# Reading a helical binder against dihydrodipicolinate reductase

The target is dihydrodipicolinate reductase from Nitratireductor sp., an enzyme family known for its role in bacterial lysine synthesis. The chain used here may be only one domain of it.

Target sequence: MWIIRVLTFWLLGTSSLMAAALSEPEMRTVLSGNSIISPDFGCVYYDPSGKSVSVIRSGEKFDGRWIIKDGLYYSNGQCGLTGCTLDGEWPSFTFNRTDGGYTQPVIVIKGNYCEKDGIVS

The binder is a 65-residue miniprotein built from helices.

Starting binder sequence: SADEFIARLEEFVRNLDSGRSVRDLRREAQEIYIPILEQDLDPEQYERAQRAKQEAYDRLQRRAQ

The site combines strand residues of the target, including Arg65, Ile67, Lys69 and Tyr74, with loop residues from Ser75 to Leu81 and Asp99. In the starting design, binder helix 2 supplies most of the contacts. Its Leu37 lies against Ile67, Lys69 and Tyr74, its Glu38 forms a salt bridge with Arg65, and its Tyr33 touches Tyr74 and Leu81. Helix 3 adds Lys53 against Leu81 and Tyr57 hydrogen-bonded to Asp99.

All structures and all shifts in binding described here are computed, not measured, and whether any of these designs really binds is unknown. Each round edits the best design so far.

## Round 1: L37V

Briefly: L37V and binding?

Prediction: Impairs it, by a large margin. The starting design stays the best so far. Leu37, on binder helix 2, rests on the target's Ile67, Lys69 and Tyr74. With Val37 the model finds no placement it trusts, so the new contacts cannot be read. Valine is still greasy but smaller, and a likely reason is that it fills this patch less well.

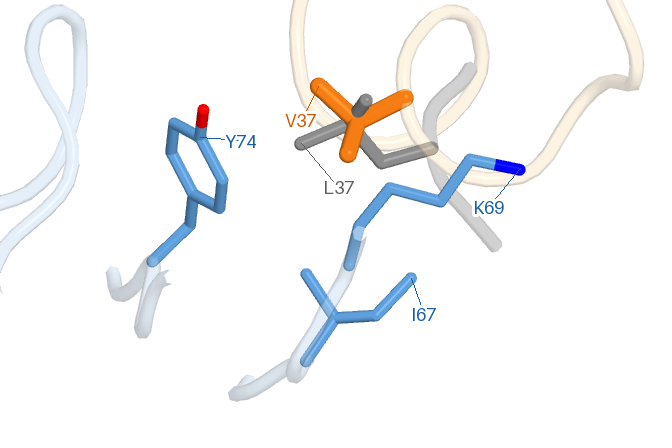
Close-up of L37V, with the old side chain in gray, the new one in orange and the target's Ile67, Lys69 and Tyr74 in blue. Here and below, any dashes link polar atoms that lie close in one sampled model; the text counts only contacts that most of the models share.

## Round 2: Q30Y/Q61P

Would the Q30Y/Q61P variant be a stronger or a weaker candidate for binding the target?

Prediction: Weaker, it seems, and by a wide margin; the starting design is kept. Gln30, on helix 2, hydrogen-bonds to the backbone of the target's Gly77 and lies against Gly80 and Leu81. Gln61, on helix 3, has no lasting contact with the target. The double variant has no reliable pose. Proline tends to disrupt helices, which may contribute, but the two edits arrive together and the blame cannot be divided.

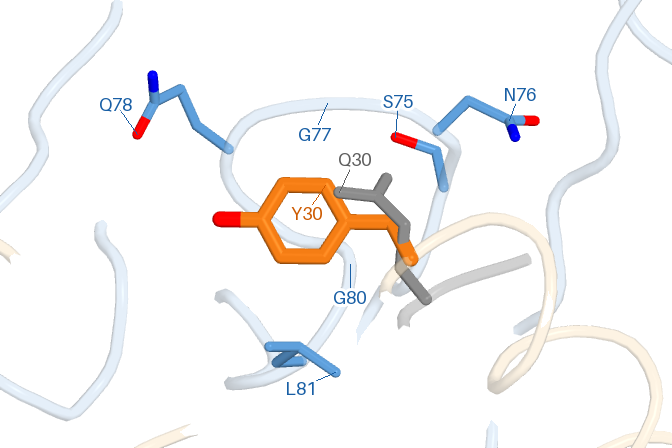
Close-up of Q30Y, with the target's Ser75, Asn76, Gly77, Gln78, Gly80 and Leu81.

## Round 3: L37E

Is the effect of L37E on affinity positive, negative, or null?

Prediction: Negative, and strongly so. The best design so far is still the starting one. The edit returns to the Leu37 position, where the side chain meets Ile67, Lys69 and Tyr74 of the target. Glu37 leaves the model without a dependable pose. The probable cause is that a charged side chain gives up the greasy contact with Ile67 and Tyr74, and nearby Lys69 does not appear to make up for it.

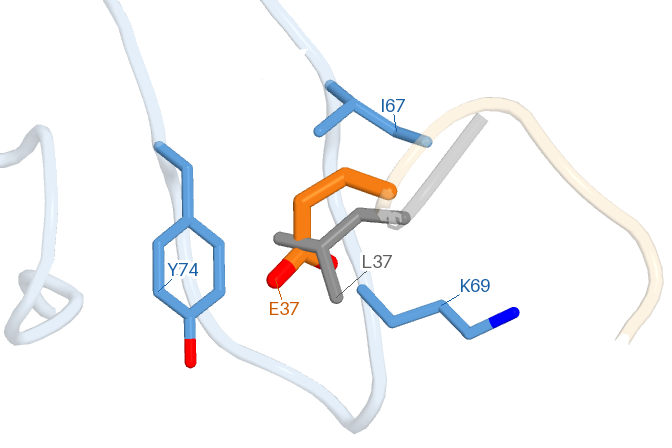
Close-up of L37E, the variant laid onto the earlier design's pose, with the target's Ile67, Lys69 and Tyr74.

## Round 4: E31N

Would it be possible for you to tell me how binding shifts, if at all, with the E31N variant of this binder?

Prediction: It shifts upward, by a clear step, so E31N is carried forward. Glu31, on helix 2, only grazes the target's Asn76. Asn31 forms a hydrogen bond with that same residue. The gain plausibly comes from exchanging a charged side chain with little to do for a neutral, polar one that pairs with another polar side chain.

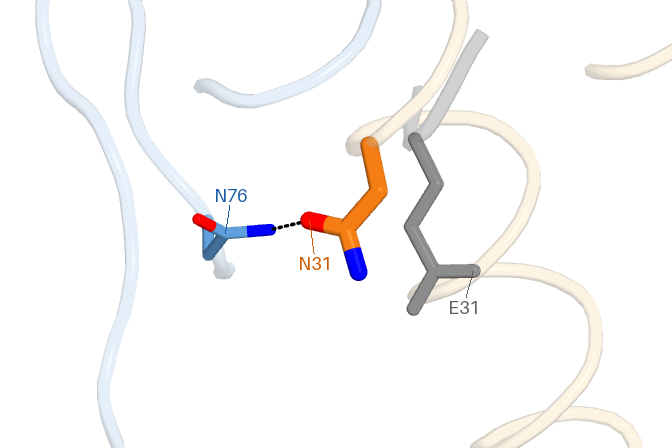
Close-up of E31N, with the target's Asn76.

## Round 5: A29V

We are trying to decide which designs to keep, so may I ask whether the A29V variant of the binder should bind the target worse than the best design so far?

Prediction: Yes, worse than the reference, though not drastically. The E31N design stays in place. Ala29, on helix 2, sits against the target's Leu81, and Val29 has only a marginal contact there. Elsewhere, binder Tyr33 loses its contact with Tyr74, and binder Tyr57 loses its hydrogen bond to Asp99. Valine is bulkier than alanine, so it may be crowding a close-fitting spot.

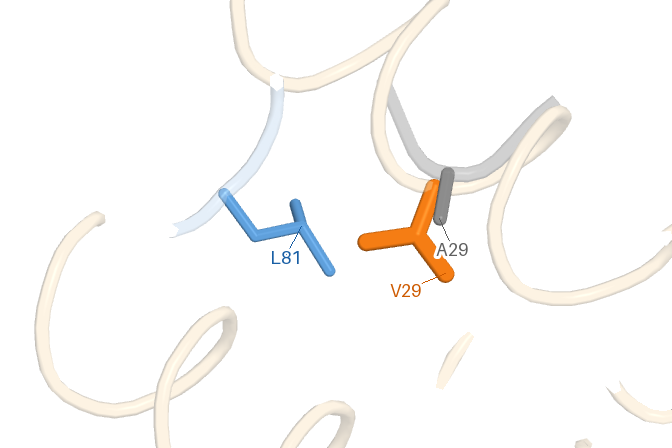
Close-up of A29V, with the target's Leu81.

## Round 6: Y33I

Briefly: Y33I and binding?

Prediction: Impairs it, severely. The E31N design remains the best so far. Tyr33, on helix 2, bridges two target residues, Tyr74 and Leu81. The isoleucine variant cannot be placed with confidence. Isoleucine is greasy but lacks an aromatic ring, and the loss of that broad, flat surface is a reasonable explanation.

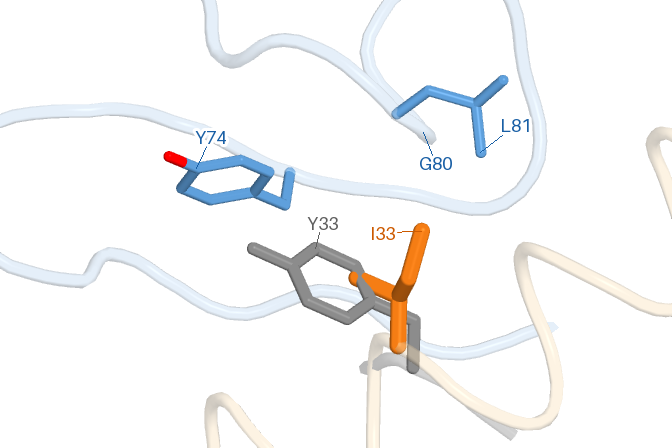
Close-up of Y33I, with the target's Tyr74, Gly80 and Leu81.

## Round 7: L37E

Would the L37E variant, now tried on the E31N design, be a stronger or a weaker candidate for binding the target?

Prediction: Weaker, it seems, and again by a wide margin, so E31N alone is kept. In this design Leu37 touches the target's Ile67 and Tyr74, while its backbone hydrogen-bonds to Lys69. Glu37 once more yields no trustworthy pose. The improved neighbor at position 31 does not rescue the edit, which fits the idea that a charge is poorly suited to this greasy contact.

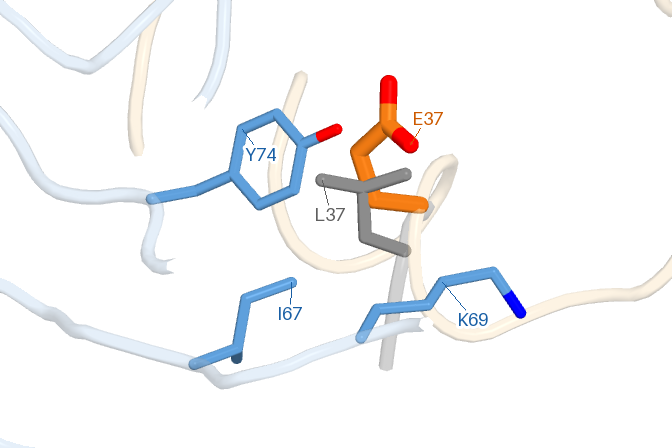
Close-up of L37E, with the target's Ile67, Lys69 and Tyr74.

## Round 8: E38K

Is the effect of E38K on affinity positive, negative, or null?

Prediction: Negative, by a large amount; E31N stays the best so far. Glu38, on helix 2, forms a salt bridge with the target's Arg65 and also lies against Ile67. With Lys38 the model settles on no convincing arrangement. Losing the pairing of opposite charges with Arg65 may be part of the reason, but without a readable pose the contacts cannot confirm it.

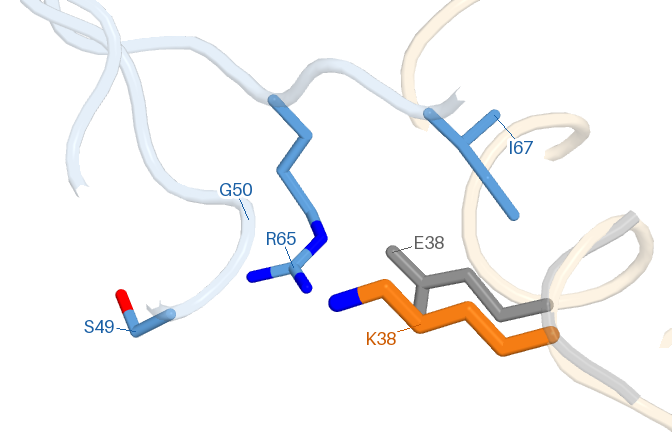
Close-up of E38K, the variant laid onto the earlier design's pose, with the target's Ser49, Gly50, Arg65 and Ile67.

## Round 9: I34W

Would it be possible for you to tell me how binding shifts, if at all, with the I34W variant of this binder?

Prediction: It shifts downward, and far. The edit is dropped. Ile34, on helix 2, makes a modest contact with the target's Ser75. The tryptophan variant gives no pose that can be relied on. Tryptophan is much larger than isoleucine, and the space here may not accommodate it.

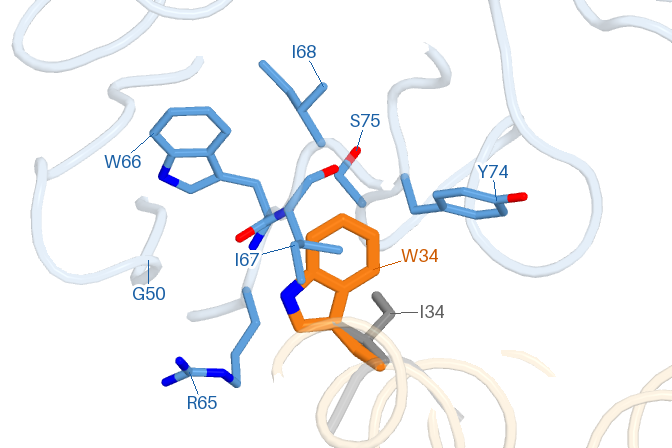
Close-up of I34W, the variant laid onto the earlier design's pose, with the target's Gly50, Arg65, Trp66, Ile67, Ile68, Tyr74 and Ser75.

## Round 10: Q30V/I34K

We are trying to decide which designs to keep, so may I ask whether the Q30V/I34K variant of the binder should bind the target worse than the best design so far?

Prediction: Yes, much worse than the reference, which is still the E31N design. There, Gln30 hydrogen-bonds to Asn76 and to the backbone of Gly77, and touches Asn76, Gly80 and Leu81 of the target. Ile34 touches Ser75. The double variant has no confident placement. Valine cannot make the side-chain hydrogen bonds of glutamine, a probable cost, but the share due to I34K remains unknown.

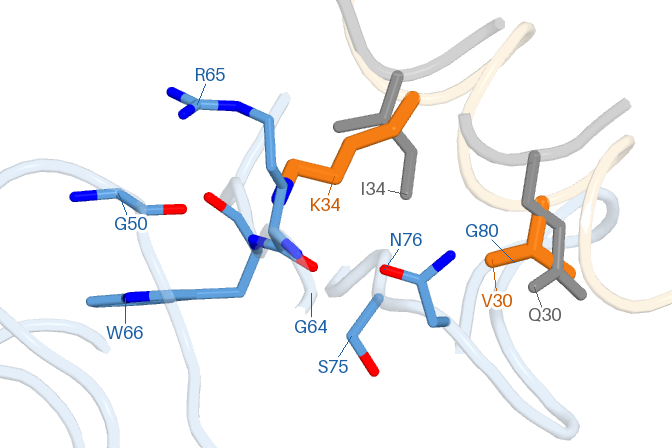
Close-up of Q30V/I34K, the variant laid onto the earlier design's pose, with the target's Gly50, Gly64, Arg65, Trp66, Ser75, Asn76 and Gly80.

## Round 11: Q30S/Y57H

Briefly: Q30S/Y57H and binding?

Prediction: Improves it, by a large margin, and both edits are carried forward alongside E31N. Ser30 keeps the hydrogen bond to the target's Asn76 and the contact with Gly80, but gives up Gly77 and Leu81. On helix 3, His57 keeps Leu81 and the hydrogen bond to Asp99, and adds a hydrogen bond to Thr82 and a contact with Arg97. Binder Ile34 gains Arg65 and Arg26 gains Gln78, though Arg26 also comes near the like-charged Arg97. Lys53 loses its hydrogen bond to the backbone of Leu81. The richer polar contacts of His57 may help, but the edits are not tested apart.

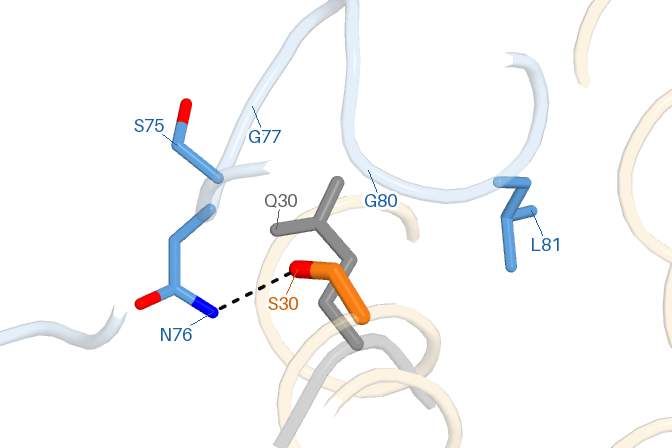
Close-up of Q30S, with the target's Ser75, Asn76, Gly77, Gly80 and Leu81.

## Round 12: Y33W/H57L

Would the Y33W/H57L variant be a stronger or a weaker candidate for binding the target?

Prediction: Weaker, it seems, by a wide margin. The Round 11 design stays the best so far. Trp33 still touches the target's Leu81 but loses Tyr74. Leu57 also keeps Leu81, while the hydrogen bonds to Thr82 and Asp99 and the contact with Arg97 disappear. Binder Gln61 loses its hydrogen bond to Arg97 as well. Leucine has no polar group to replace those of histidine, a likely part of the loss, though the two edits cannot be separated.

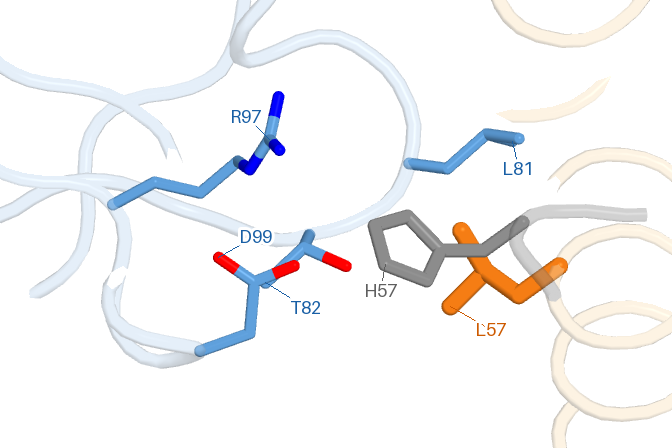
Close-up of H57L, with the target's Leu81, Thr82, Arg97 and Asp99.

## Round 13: L37T

Is the effect of L37T on affinity positive, negative, or null?

Prediction: Negative, and strongly. The edit is not kept. Leu37 is still in contact with the target's Ile67 and Tyr74, with its backbone bonded to Lys69. Thr37 leaves the pose unresolved. Threonine is both smaller and more polar than leucine, so it probably offers less greasy surface to Ile67 and Tyr74.

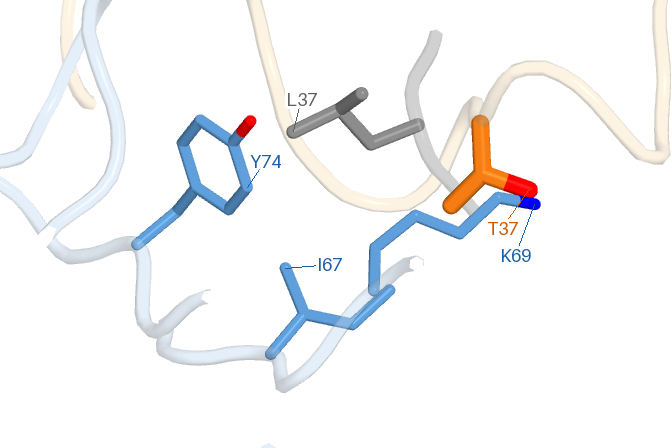
Close-up of L37T, the variant laid onto the earlier design's pose, with the target's Ile67, Lys69 and Tyr74.

## Round 14: R26H/E38D

Would it be possible for you to tell me how binding shifts, if at all, with the R26H/E38D variant of this binder?

Prediction: It shifts downward, by a large amount, and the Round 11 design stands. His26 keeps the target's Gly77 but loses Gln78, along with the uneasy closeness to Arg97. Asp38 still touches Ile67 but no longer forms the salt bridge with Arg65. Binder Leu37 loses Ile67 and its backbone bond to Lys69, while Ser30 gains a hydrogen bond to the backbone of Gly77. Aspartate is shorter than glutamate, which may explain the lost salt bridge; how much each edit costs is not resolved.

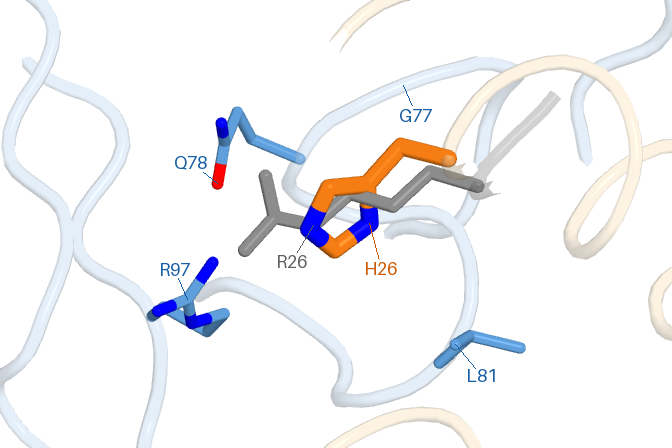
Close-up of R26H, with the target's Gly77, Gln78, Leu81 and Arg97.

## Round 15: R27N

We are trying to decide which designs to keep, so may I ask whether the R27N variant of the binder should bind the target worse than the best design so far?

Prediction: No, about the same as the reference, so the edit is not carried forward. Arg27, on helix 2, has only faint contact with the target's Phe62, Asp63 and Asn76. Asn27 forms a hydrogen bond with Asn76, but Ser30 loses its own hydrogen bond to that residue and merely touches it. One polar contact seems to replace another, which would fit the level result.

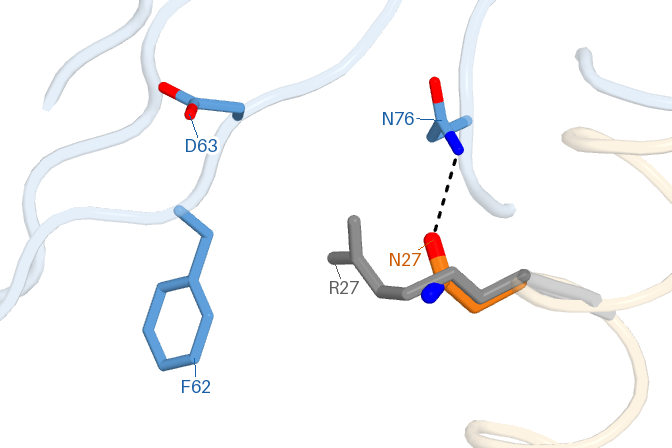
Close-up of R27N, with the target's Phe62, Asp63 and Asn76.

## Round 16: L37Q

Briefly: L37Q and binding?

Prediction: Impairs it, by a large margin; the Round 11 design remains. Gln37 retains the contacts with the target's Ile67 and Tyr74 and the backbone bond to Lys69, and even adds a hydrogen bond to Tyr74. Losses appear elsewhere: Arg26 from Gln78, Ile34 from Tyr74, and Gln61 from Arg97. These contacts do not fully account for so large a drop. A polar side chain in a greasy spot is a plausible contributor.

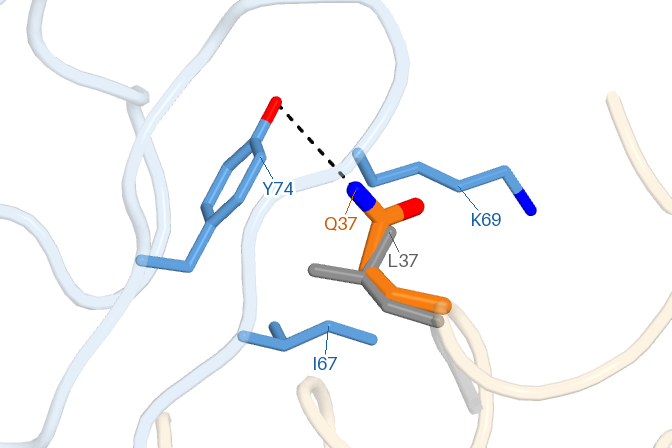
Close-up of L37Q, with the target's Ile67, Lys69 and Tyr74.

## Round 17: E38R

Would the E38R variant be a stronger or a weaker candidate for binding the target?

Prediction: Neither; it seems equivalent, and the best design so far keeps Glu38. Arg38 gives up the salt bridge with the target's Arg65, but hydrogen-bonds to the backbone of Gly50 and Trp66 and still touches Ile67. Binder Asn31 gains a hydrogen bond to Arg65, and Ile34 gains Ile67. These new contacts may offset the lost charge pairing. A positive charge is therefore not ruled out here in itself, although Lys38 fared badly in an earlier background.

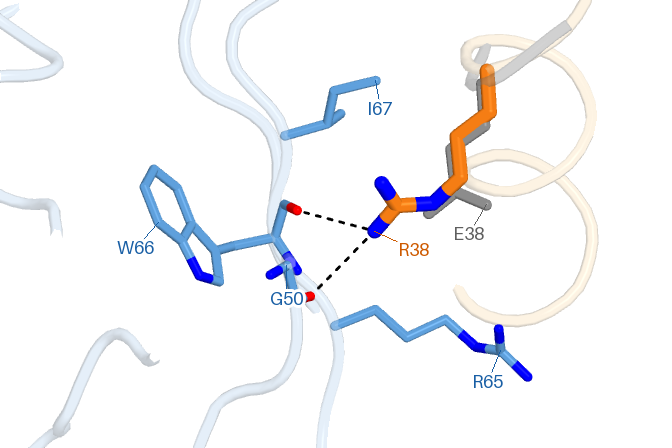
Close-up of E38R, with the target's Gly50, Arg65, Trp66 and Ile67.

## Round 18: P35S

Is the effect of P35S on affinity positive, negative, or null?

Prediction: Positive, by a clear step, and the edit is carried forward. Pro35, on helix 2, has no steady contact with the target, whereas Ser35 hydrogen-bonds to Arg65. Arg27 gains a hydrogen bond to the backbone of Asp63, the backbone of Asn31 gains one to Arg65, and Ile34 reaches Ile67. Arg26 is no longer close to Arg97. In exchange, Glu38 loses Ile67 and Gln61 loses Arg97. Serine brings a polar group that proline lacks, a likely source of the gain.

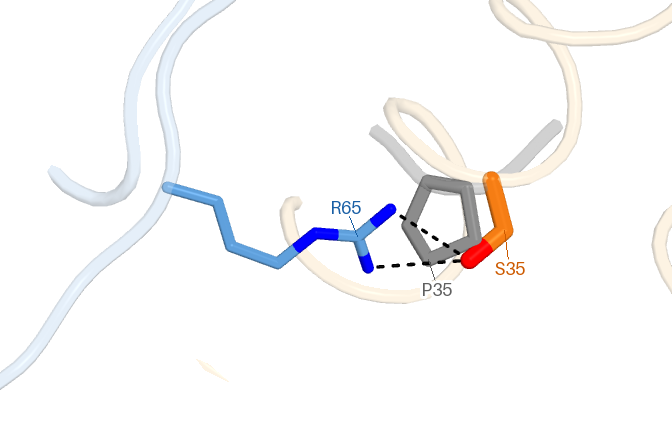
Close-up of P35S, with the target's Arg65.

## The overall best design

The best design overall is the one from Round 18, carrying Q30S/E31N/P35S/Y57H. It is predicted to bind far better than the starting design, with a confidently modelled interface.

Final binder sequence: SADEFIARLEEFVRNLDSGRSVRDLRREASNIYISILEQDLDPEQYERAQRAKQEAHDRLQRRAQ

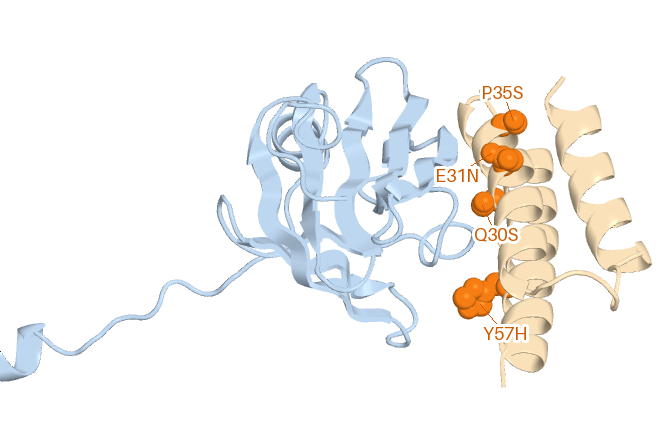
The whole final complex, with the target in pale blue, the binder in pale orange and the side chains that differ from the start as orange spheres.

## What this target wants from a binder

The predictions favor a greasy center with polar contacts around it. Position 37 is the clearest case: leucine suits Ile67 and Tyr74 of the target, and valine, threonine, glutamine and glutamate are all predicted to be far worse. Position 33 favors tyrosine, which spans Tyr74 and Leu81. Isoleucine fails there alone, while tryptophan fails only in company with H57L. Position 34 favors isoleucine; tryptophan looks too large, and lysine is untested by itself. At position 29, small alanine is preferred to valine beside Leu81.

Around that center, modest polar side chains do well. Asn31 facing Asn76 and Ser35 facing Arg65 each improve the prediction on their own. Ser30 and His57 improve it together, so their separate worth is open. Position 38 is best served by glutamate paired with Arg65, or by arginine reaching the backbone of Gly50 and Trp66; lysine is best avoided, and aspartate is doubtful because it was tried only with R26H. Position 27 tolerates either arginine or asparagine.

The broader lesson is to protect the fit at Leu37 and Tyr33 first, and then to look for idle positions at the edge where a small polar side chain can meet a polar partner on the target. An added hydrogen bond is no guarantee, as L37Q shows.